# Designing a minibinder against an RNA-binding S4 domain-containing protein

The site on this RNA-binding S4 domain-containing protein poses a problem of mixed chemistry. Exposed aromatic and aliphatic side chains near the C-terminus adjoin a surface rich in lysine and arginine, so a binder must cover hydrophobic groups while accommodating positive charge. All structures and outcomes here are computed predictions, judged at the binding interface, and none is measured.

Target sequence: MRVDLFLKKLGILKRKETKEASIFLENKKIKPSHRLKGGELLKILTGESEIELEVIEIPPGNVKKKEREKYVRIIKRKRITSKENRDEFLKWVFGD

Starting design, a helical minibinder of 83 residues: SLREMMMRFVDRFVRRWRQTEREFGEIMRELREAGASEDELEEVEDDHDDFMEEQMENLADYLKEEAPEYAEELLREVRRRLQ

Computed backbone of the complex, before any changes:
């Protein structure tokens, strides 16, 4: 399975994030088209987060949210603060 | 004082959270009446839960930046109120 599809099906990447995400396998950047076989350690940099995860197993098809733990384990998740996230949050708090 | 200002912000966050939960309940009722499947309802509920968890993380980031000395206390109070 392609790594970009894997990350999308497991809810790691949103559709809008796939163009800007950087994906690293063992500290080497890989293409979104790279095929996974299971057991890989990945680091994903989005505009909003740094995520480290282990690919446990390649899913046979679509994955329900509660079954995601069978296929991926999140090792680290670190938010990258941005002005846009803060602005959107404040709009929601104040009812805008 | 800084603590009082942040407590007023926390009060507003809690009100907005509860309002958003009530609005979501209305949406779910309407979807059920429209004949949405259990899988469709679960997906919508999961998206809502993800959104609400994100707002809690955003609150934590905001309080840590604006009032680091009170952030843990205020976050504990928020979580207690929304329990």
């Amino acid at each position: 399975m392609r790594v970009d599809l894997f990350l999308k099906k497991l809810g790691i990447l949103k559709r809008k994030e796939t163009k800007e995400a950087s994906i690293f396998l063992e500290n080497k950047k890989i293409k979104p088209s790279h095929r996974l076989k299971g057991g890989e350690l990945l680091k994903i940099l989005t505009g909003e987060s740094e995520i480290e995860l282990e690919v446990i197993e390649i899913p046979p098809g679509n994955v329900k949210k509660k079954e995601r733990e069978k296929y991926v384990r999140i090792i680290k998740r670190k938010r990258i603060t941005s002005k846009e996230n803060r602005d959107e949050f404040l709009k929601w708090v104040f009812g805008d | 004082s800084l603590r009082e200002m942040m407590m007023r912000f926390v009060d507003r966050f809690v009100r907005r959270w509860r309002q958003t939960e009530r609005e979501f309940g209305e949406i779910m009722r309407e979807l059920r009446e429209a004949g949405a499947s259990e899988d469709e309802l679960e997906e919508v509920e999961d998206d809502h839960d993800d959104f609400m968890e994100e707002q809690m993380e955003n609150l934590a980031d905001y309080l840590k930046e604006e009032a680091p000395e009170y952030a843990e206390e205020l976050l504990r109070e928020v979580r207690r109120r929304l329990q």

Initially, binder helix 1 lies against the target's Phe89, Leu90, Trp92, Val93 and Phe94. Helix 2 shares that patch and offers acidic side chains to target Arg79 and Arg86. Each candidate is made from the current lead and compared with it. All changes are to the binder.

Candidate 1 is R12F/R16K, in helix 1. Arg12 rests on target Val93 and Phe94, while Arg16 lies against Trp92 and Val93 and hydrogen-bonds to the Trp92 backbone. Computed binding is about level, and the starting design remains the lead. Phe12 keeps the Phe94 contact, and Lys16 packs much as arginine did but bonds to the target's Gly95 backbone, plausibly an even trade.

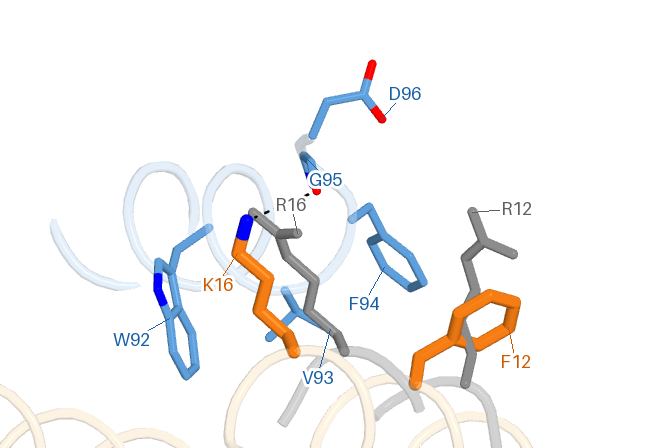
R12F/R16K beside target Trp92, Val93, Phe94 and Gly95, with old side chains gray, new ones orange and target residues blue. Each close-up shows one of several predicted models, with close polar atoms joined by dashes; the discussion ignores those that don't recur across predictions.

Candidate 2 is F9S/E42K/D61N. Phe9 in helix 1 contacts target Phe89, Leu90, Val93 and Phe94. In helix 2, Glu42 has no steady partner and Asp61 pairs with target Arg79. The combination is predicted to destabilize the complex and is dropped. No reliable binding mode emerges. Losing a large hydrophobic group is a likely cause, though shifting charge toward positive could also hurt against this basic target.

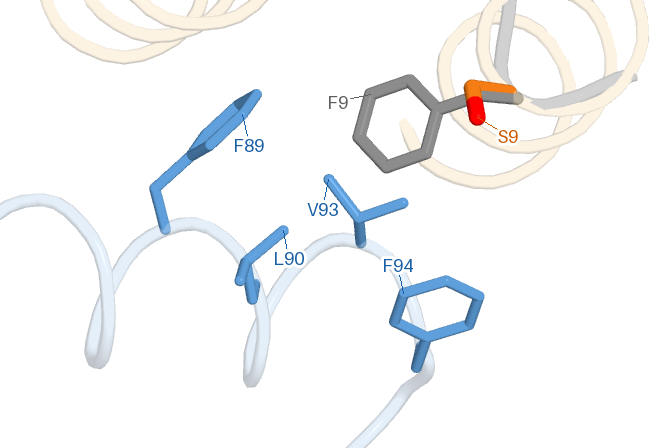
F9S, overlaid on the earlier pose, with target Phe89, Leu90, Val93 and Phe94.

Candidate 3 is E42I alone, at that unpartnered helix 2 position. It ties by the score, leaving the lead in place. Ile42 also finds no steady contact, and a new salt bridge between binder Asp47 and target Arg15 brings no evident benefit.

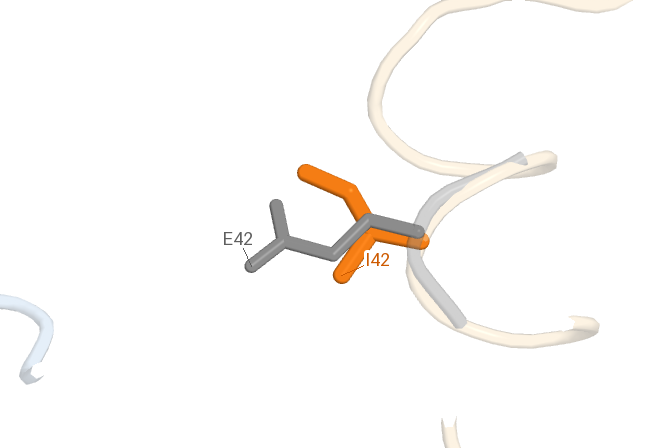
E42I, with the old binder overlaid on the new pose and no target residue near enough to draw.

Candidate 4, F9M/E66Y, replaces Phe9 on the hydrophobic patch and Glu66, the helix 2 partner of target Arg86. Predicted stability hardly moves, so neither change is kept. Met9 still reaches target Phe89, Val93 and Phe94, suggesting that a flexible nonpolar chain can stand in for the ring. Tyr66 only grazes Arg86.

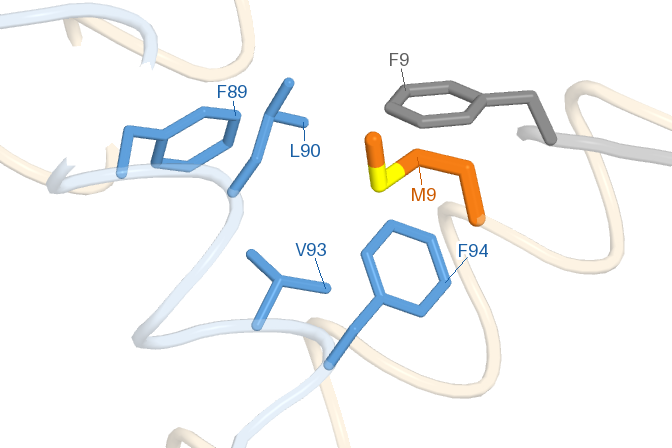
F9M among target Phe89, Leu90, Val93 and Phe94.

Candidate 5 is E42I/D46N, in helix 2, where Glu42 is unpartnered and Asp46 only brushes target Lys65. The pair is predicted to stabilize the complex and becomes the current lead. Asn46 hydrogen-bonds to the target backbone at Val63 and Lys65, Ile42 settles against target Asn62 and Lys64, and binder Asp50 gains a salt bridge to target Arg68. An amide can donate hydrogen bonds where a carboxylate cannot, which may secure this loop. Since E42I alone was neutral, Asn46 appears decisive, though it may need Ile42 beside it.

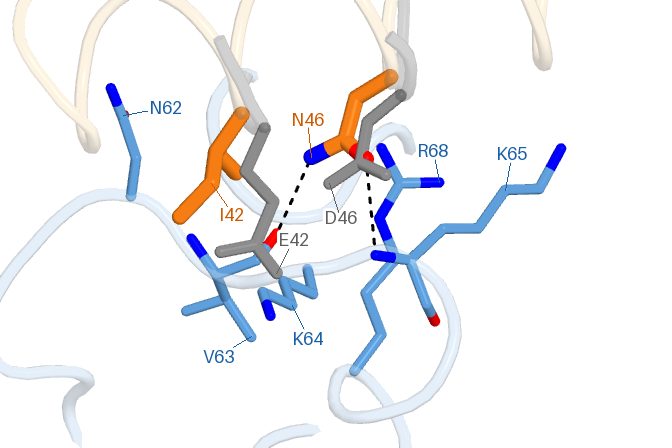
E42I/D46N near target Asn62, Val63, Lys64, Lys65 and Arg68, with the old binder overlaid on the new pose.

Candidate 6, E43M/E66S, removes helix 2 salt bridges from Glu43 to target Arg15 and from Glu66 to target Arg86. Computed binding is essentially unchanged, and the lead stands. Met43 just skims target Asn62, and Ser66 skims Arg86. These ion pairs seem dispensable, perhaps because water competes for them.

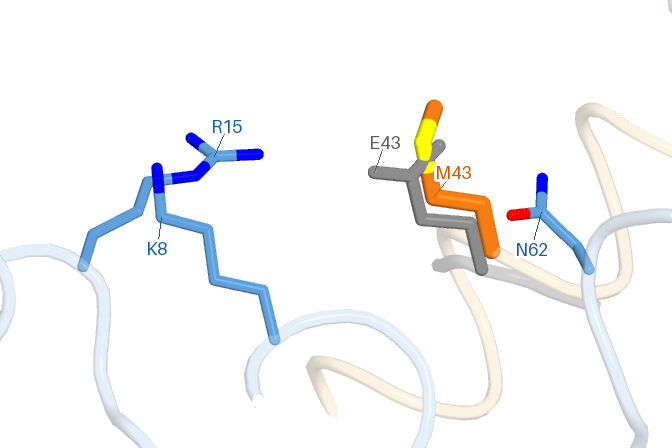
E43M with target Lys8, Arg15 and Asn62.

Candidate 7, E54D, shortens a helix 2 acid that pairs with target Lys14 but sits near the like charge of target Glu48. The score does not separate it from the lead, which is retained. Asp54 keeps Lys14 and adds target Arg79, yet remains near Glu48. Either acid seems to serve.

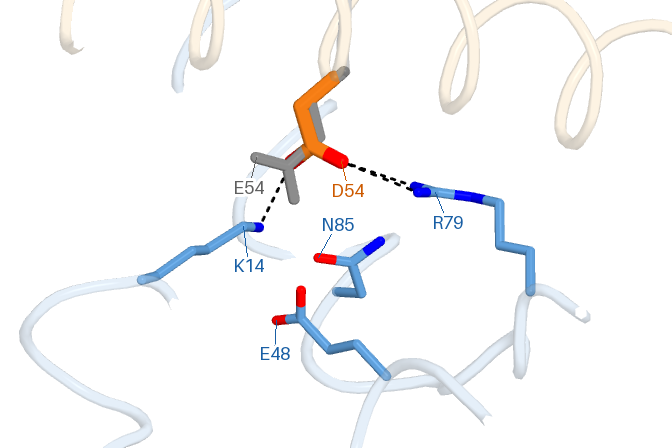
E54D among target Lys14, Glu48 and Arg79.

Candidate 8 is D49L. Asp49, in helix 2, makes only glancing contact with target Lys65. This design is predicted to bind more tightly and takes over as lead. Leu49 lies against Lys65, and binder Asn46 now also packs against target Lys64. Lysine has a hydrocarbon stem beneath its charged tip, and covering it probably offers more than a poorly placed acid does.

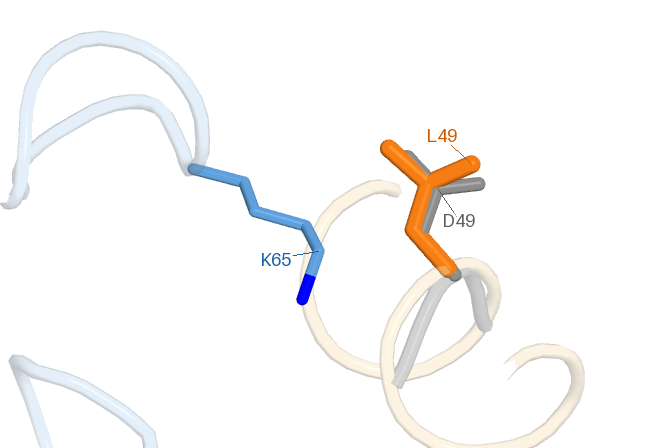
D49L beside target Lys65.

Candidate 9 is R16L/E38L/E57I. Arg16 bonds to the target's Trp92 backbone. In helix 2, Glu38 grazes target Lys64 and Glu57 pairs with target Arg77 and Arg79. Computed binding goes down, and the changes are discarded. Leu16 and Ile57 keep their packing but lose the polar bonds, Leu38 has no steady contact, and binder Thr20 loses its hydrogen bond to Trp92. Weaker polar anchoring around Trp92 is one possible cause.

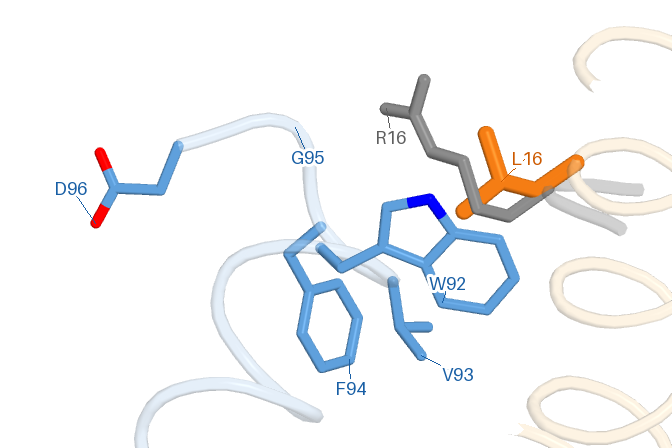
R16L beside target Trp92, Val93 and Phe94.

Candidate 10 is E54K/N58H. Glu54 pairs with target Lys14, while Asn58, a turn further along helix 2, hydrogen-bonds to target Arg79 and Asn85 and touches Phe89. The result is inferior by the score and is set aside. Lys54 has little contact with Lys14 or Glu48, and His58 retains only Phe89. The pair apparently gives up polar bonds without adding packing.

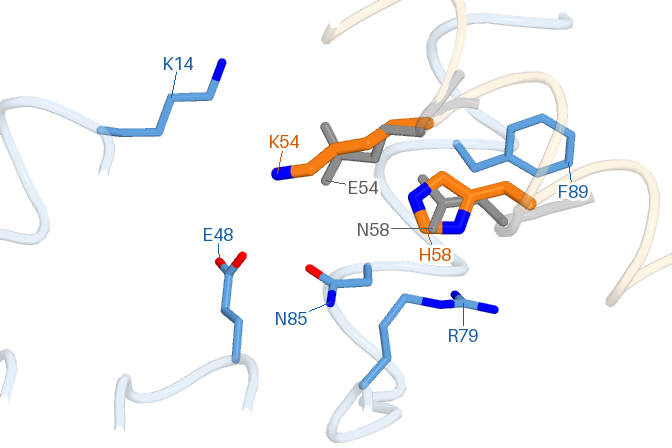
E54K/N58H with target Lys14, Glu48, Arg79, Asn85 and Phe89.

Candidate 11 is W17F/E57L/N58V. Trp17 in helix 1 now scarcely meets target Trp92, Glu57 pairs with target Arg77 and Arg79, and Asn58 bonds to Arg79 and Asn85. Computed binding goes up, making this the current lead. Phe17 and binder Met52 both pack against Trp92, Leu57 lies along Arg79, and Val58 contacts target Thr81 and Phe89. Binder Glu54 gains a salt bridge to Arg79. Closer nonpolar packing probably outweighs the lost polar bonds, although no single change can be credited.

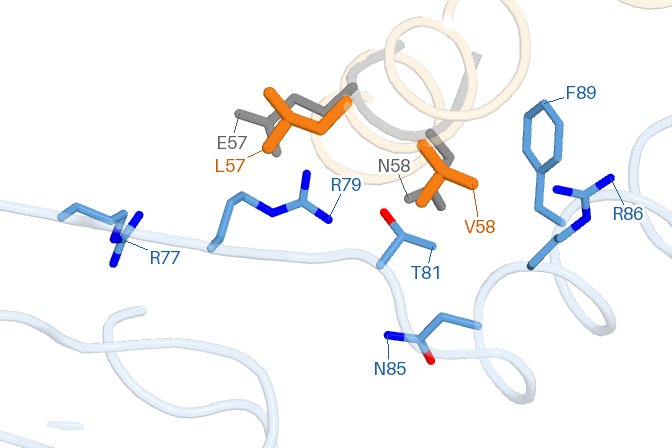
E57L/N58V with target Arg77, Arg79, Thr81, Asn85 and Phe89.

Candidate 12 is E30I/E54D. Glu30 in helix 1 has no steady target contact, and Glu54 now bridges target Lys14 and Arg79. The design is predicted to bind more weakly, so the lead holds. Ile30 finds no partner, and the shorter Asp54 keeps only the Lys14 bridge. That loss could matter, but the contacts cannot apportion the effect between the changes.

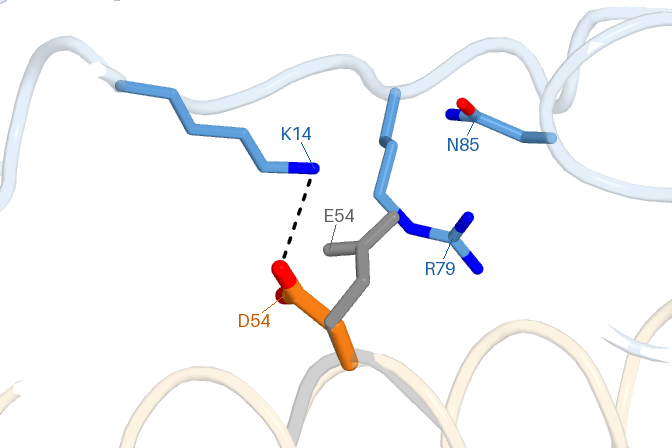
E54D with target Lys14, Arg79 and Asn85.

Candidate 13, R12V, replaces a helix 1 arginine that packs against target Val93 and Phe94 and now bonds to their backbone. Predicted binding stays about the same, and Arg12 is retained. Val12 preserves the packing alone, suggesting that those hydrogen bonds add little.

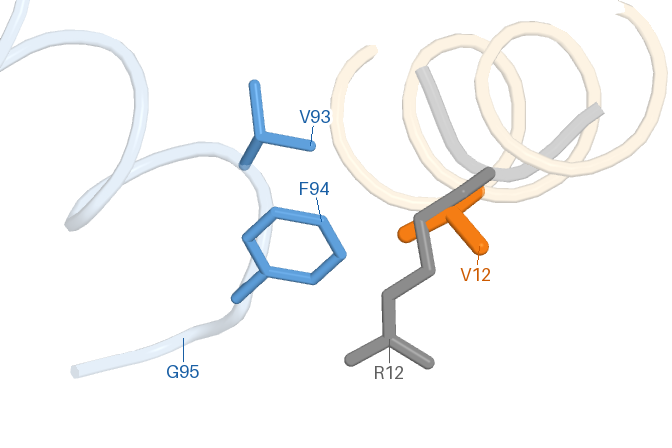
R12V beside target Val93, Phe94 and Gly95.

Candidate 14 is R16E/E43D/Y62R. Arg16 holds target Trp92 and Val93. In helix 2, Glu43 now just brushes target Asn62, and Tyr62 rests on target Arg86, Phe89 and Leu90. The set is predicted to destabilize the complex severely and is dropped. No dependable pose is found. Glu16 cannot donate a side-chain hydrogen bond to the backbone, and Arg62 would put positive charge beside Arg86, so either could be responsible.

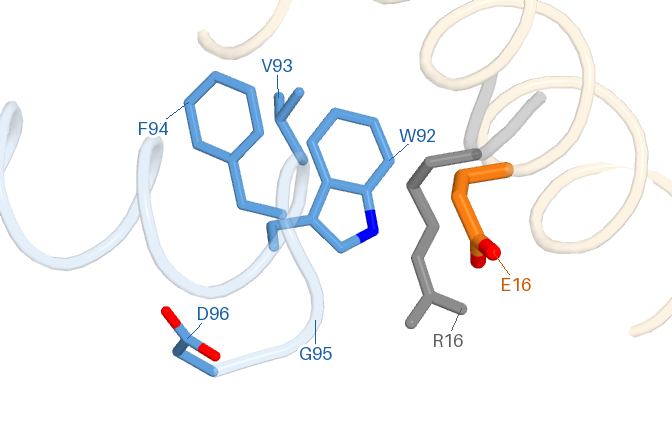
R16E with target Trp92, Val93 and Asp96.

Candidate 15 is T20I/D39Q/D50E. Thr20 in helix 1 hydrogen-bonds to target Trp92. In helix 2, Asp39 has a backbone hydrogen bond with target Asn62, and Asp50 bridges target Lys65 and Arg68. Computed binding goes down sharply, and the lead is kept. The binder can no longer be placed with confidence. Isoleucine lacks the threonine hydroxyl and a longer acid may misalign the bridges, but the cause is unresolved.

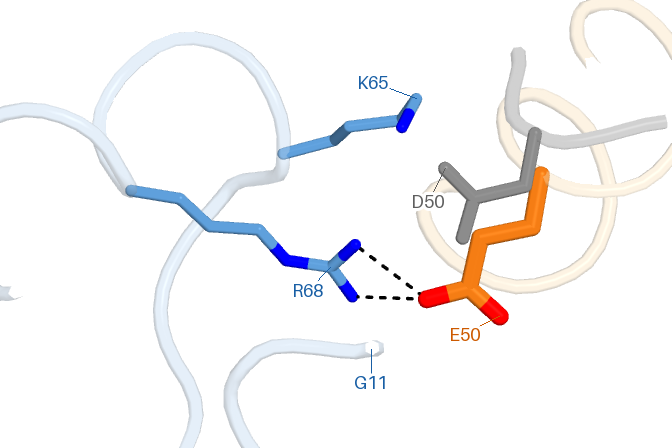
D50E with target Gly11, Lys65 and Arg68.

Candidate 16 is F13D/R16W/E65D. Phe13 in helix 1 packs against target Phe89 and Trp92, Arg16 bonds to the Trp92 backbone, and Glu65 in helix 2 pairs with target Arg86. Far inferior by the score, it goes no further. Its pose is too uncertain to interpret, though burying an aspartate against aromatic rings would be costly, and Trp16 may crowd the patch.

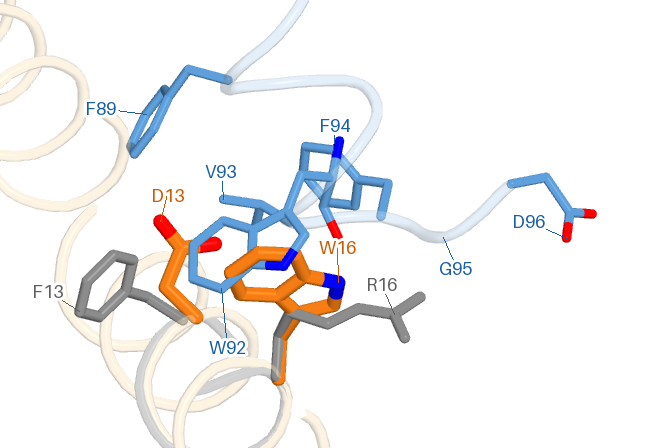
F13D/R16W, overlaid on the earlier pose, with target Phe89, Trp92, Val93 and Phe94.

Candidate 17, H48F/E54D, changes His48, a helix 2 residue without steady target contact, and Glu54 between target Lys14 and Arg79. Computed binding holds steady, and the lead is unchanged. Phe48 gains no partner, and Asp54 again bridges only to Lys14. This hints that E30I contributed to the decline in candidate 12, for reasons the contacts do not show.

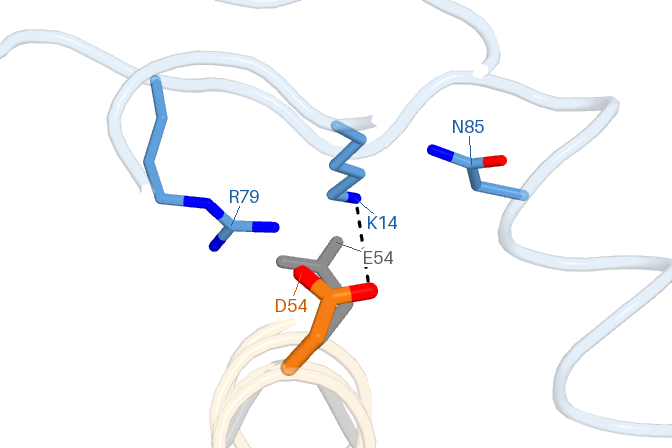
E54D near target Lys14, Arg79 and Asn85.

Candidate 18 is A36V/E54D, combining the same acid shortening with a change at Ala36, a loop residue lacking steady target contact. It scores on a par with the lead and is not adopted. Val36 stays off the interface, Asp54 keeps Lys14, and binder Asp39 makes added contact with target Asn62. Glutamate's longer reach to Arg79 appears optional.

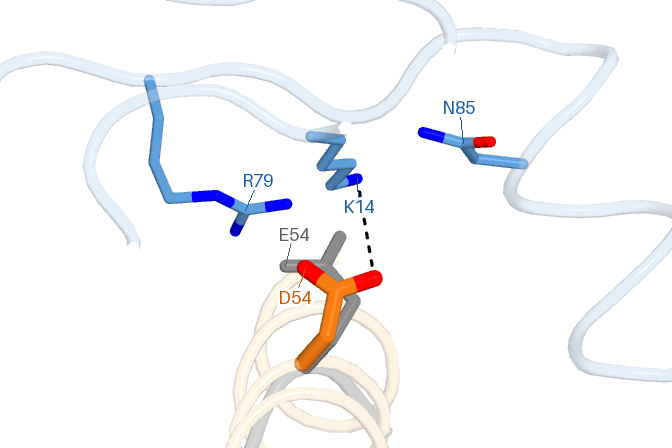
E54D alongside target Lys14, Arg79 and Asn85.

The best design overall is candidate 11, carrying W17F/E42I/D46N/D49L/E57L/N58V. It is far superior to the starting design by the score, and its interface is predicted with confidence.

Final sequence: SLREMMMRFVDRFVRRFRQTEREFGEIMRELREAGASEDELIEVENDHLDFMEEQMLVLADYLKEEAPEYAEELLREVRRRLQ

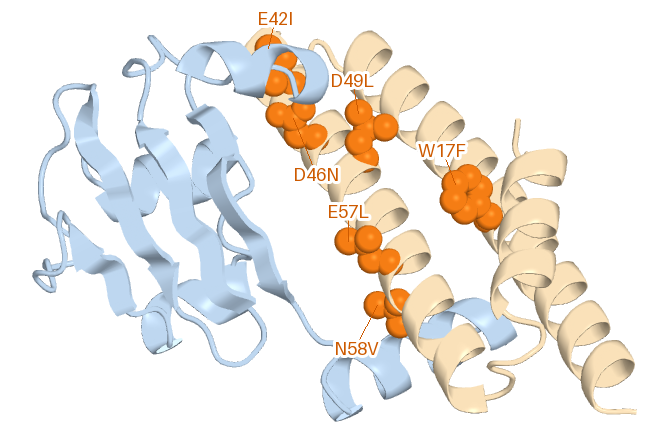
The final complex, with the target pale blue, the binder pale orange and side chains that differ from the start as orange spheres.

The predictions favor a binder that covers the target's Phe89, Leu90, Trp92, Val93 and Phe94 with large hydrophobic groups. Binder Phe9, Phe13, Phe17, Phe51, Met52, Leu59 and Tyr62 do this, and methionine appears acceptable at position 9. Around Trp92, hydrogen-bonding side chains seem preferable: arginine or lysine at binder position 16 and threonine at 20.

On the basic surface, the predictions favor a mix of packing and well-placed polar groups. Binder Asn46 bonds to the backbone of target Val63 and Lys65, flanked by Ile42 and Leu49 on the lysine side chains. Leu57 and Val58 cover target Arg79, Thr81 and Phe89. Acids suit binder position 50, facing target Lys65 and Arg68, and position 54, facing Lys14, whereas positions 12, 43 and 66 are more permissive.

The features to avoid, all inferred from combined changes, are small polar or charged residues on the hydrophobic patch, positive charge facing the target's lysines and arginines, and loss of the hydrogen bonds around Trp92. Hydrophobic groups that do not reach the target bring no predicted gain.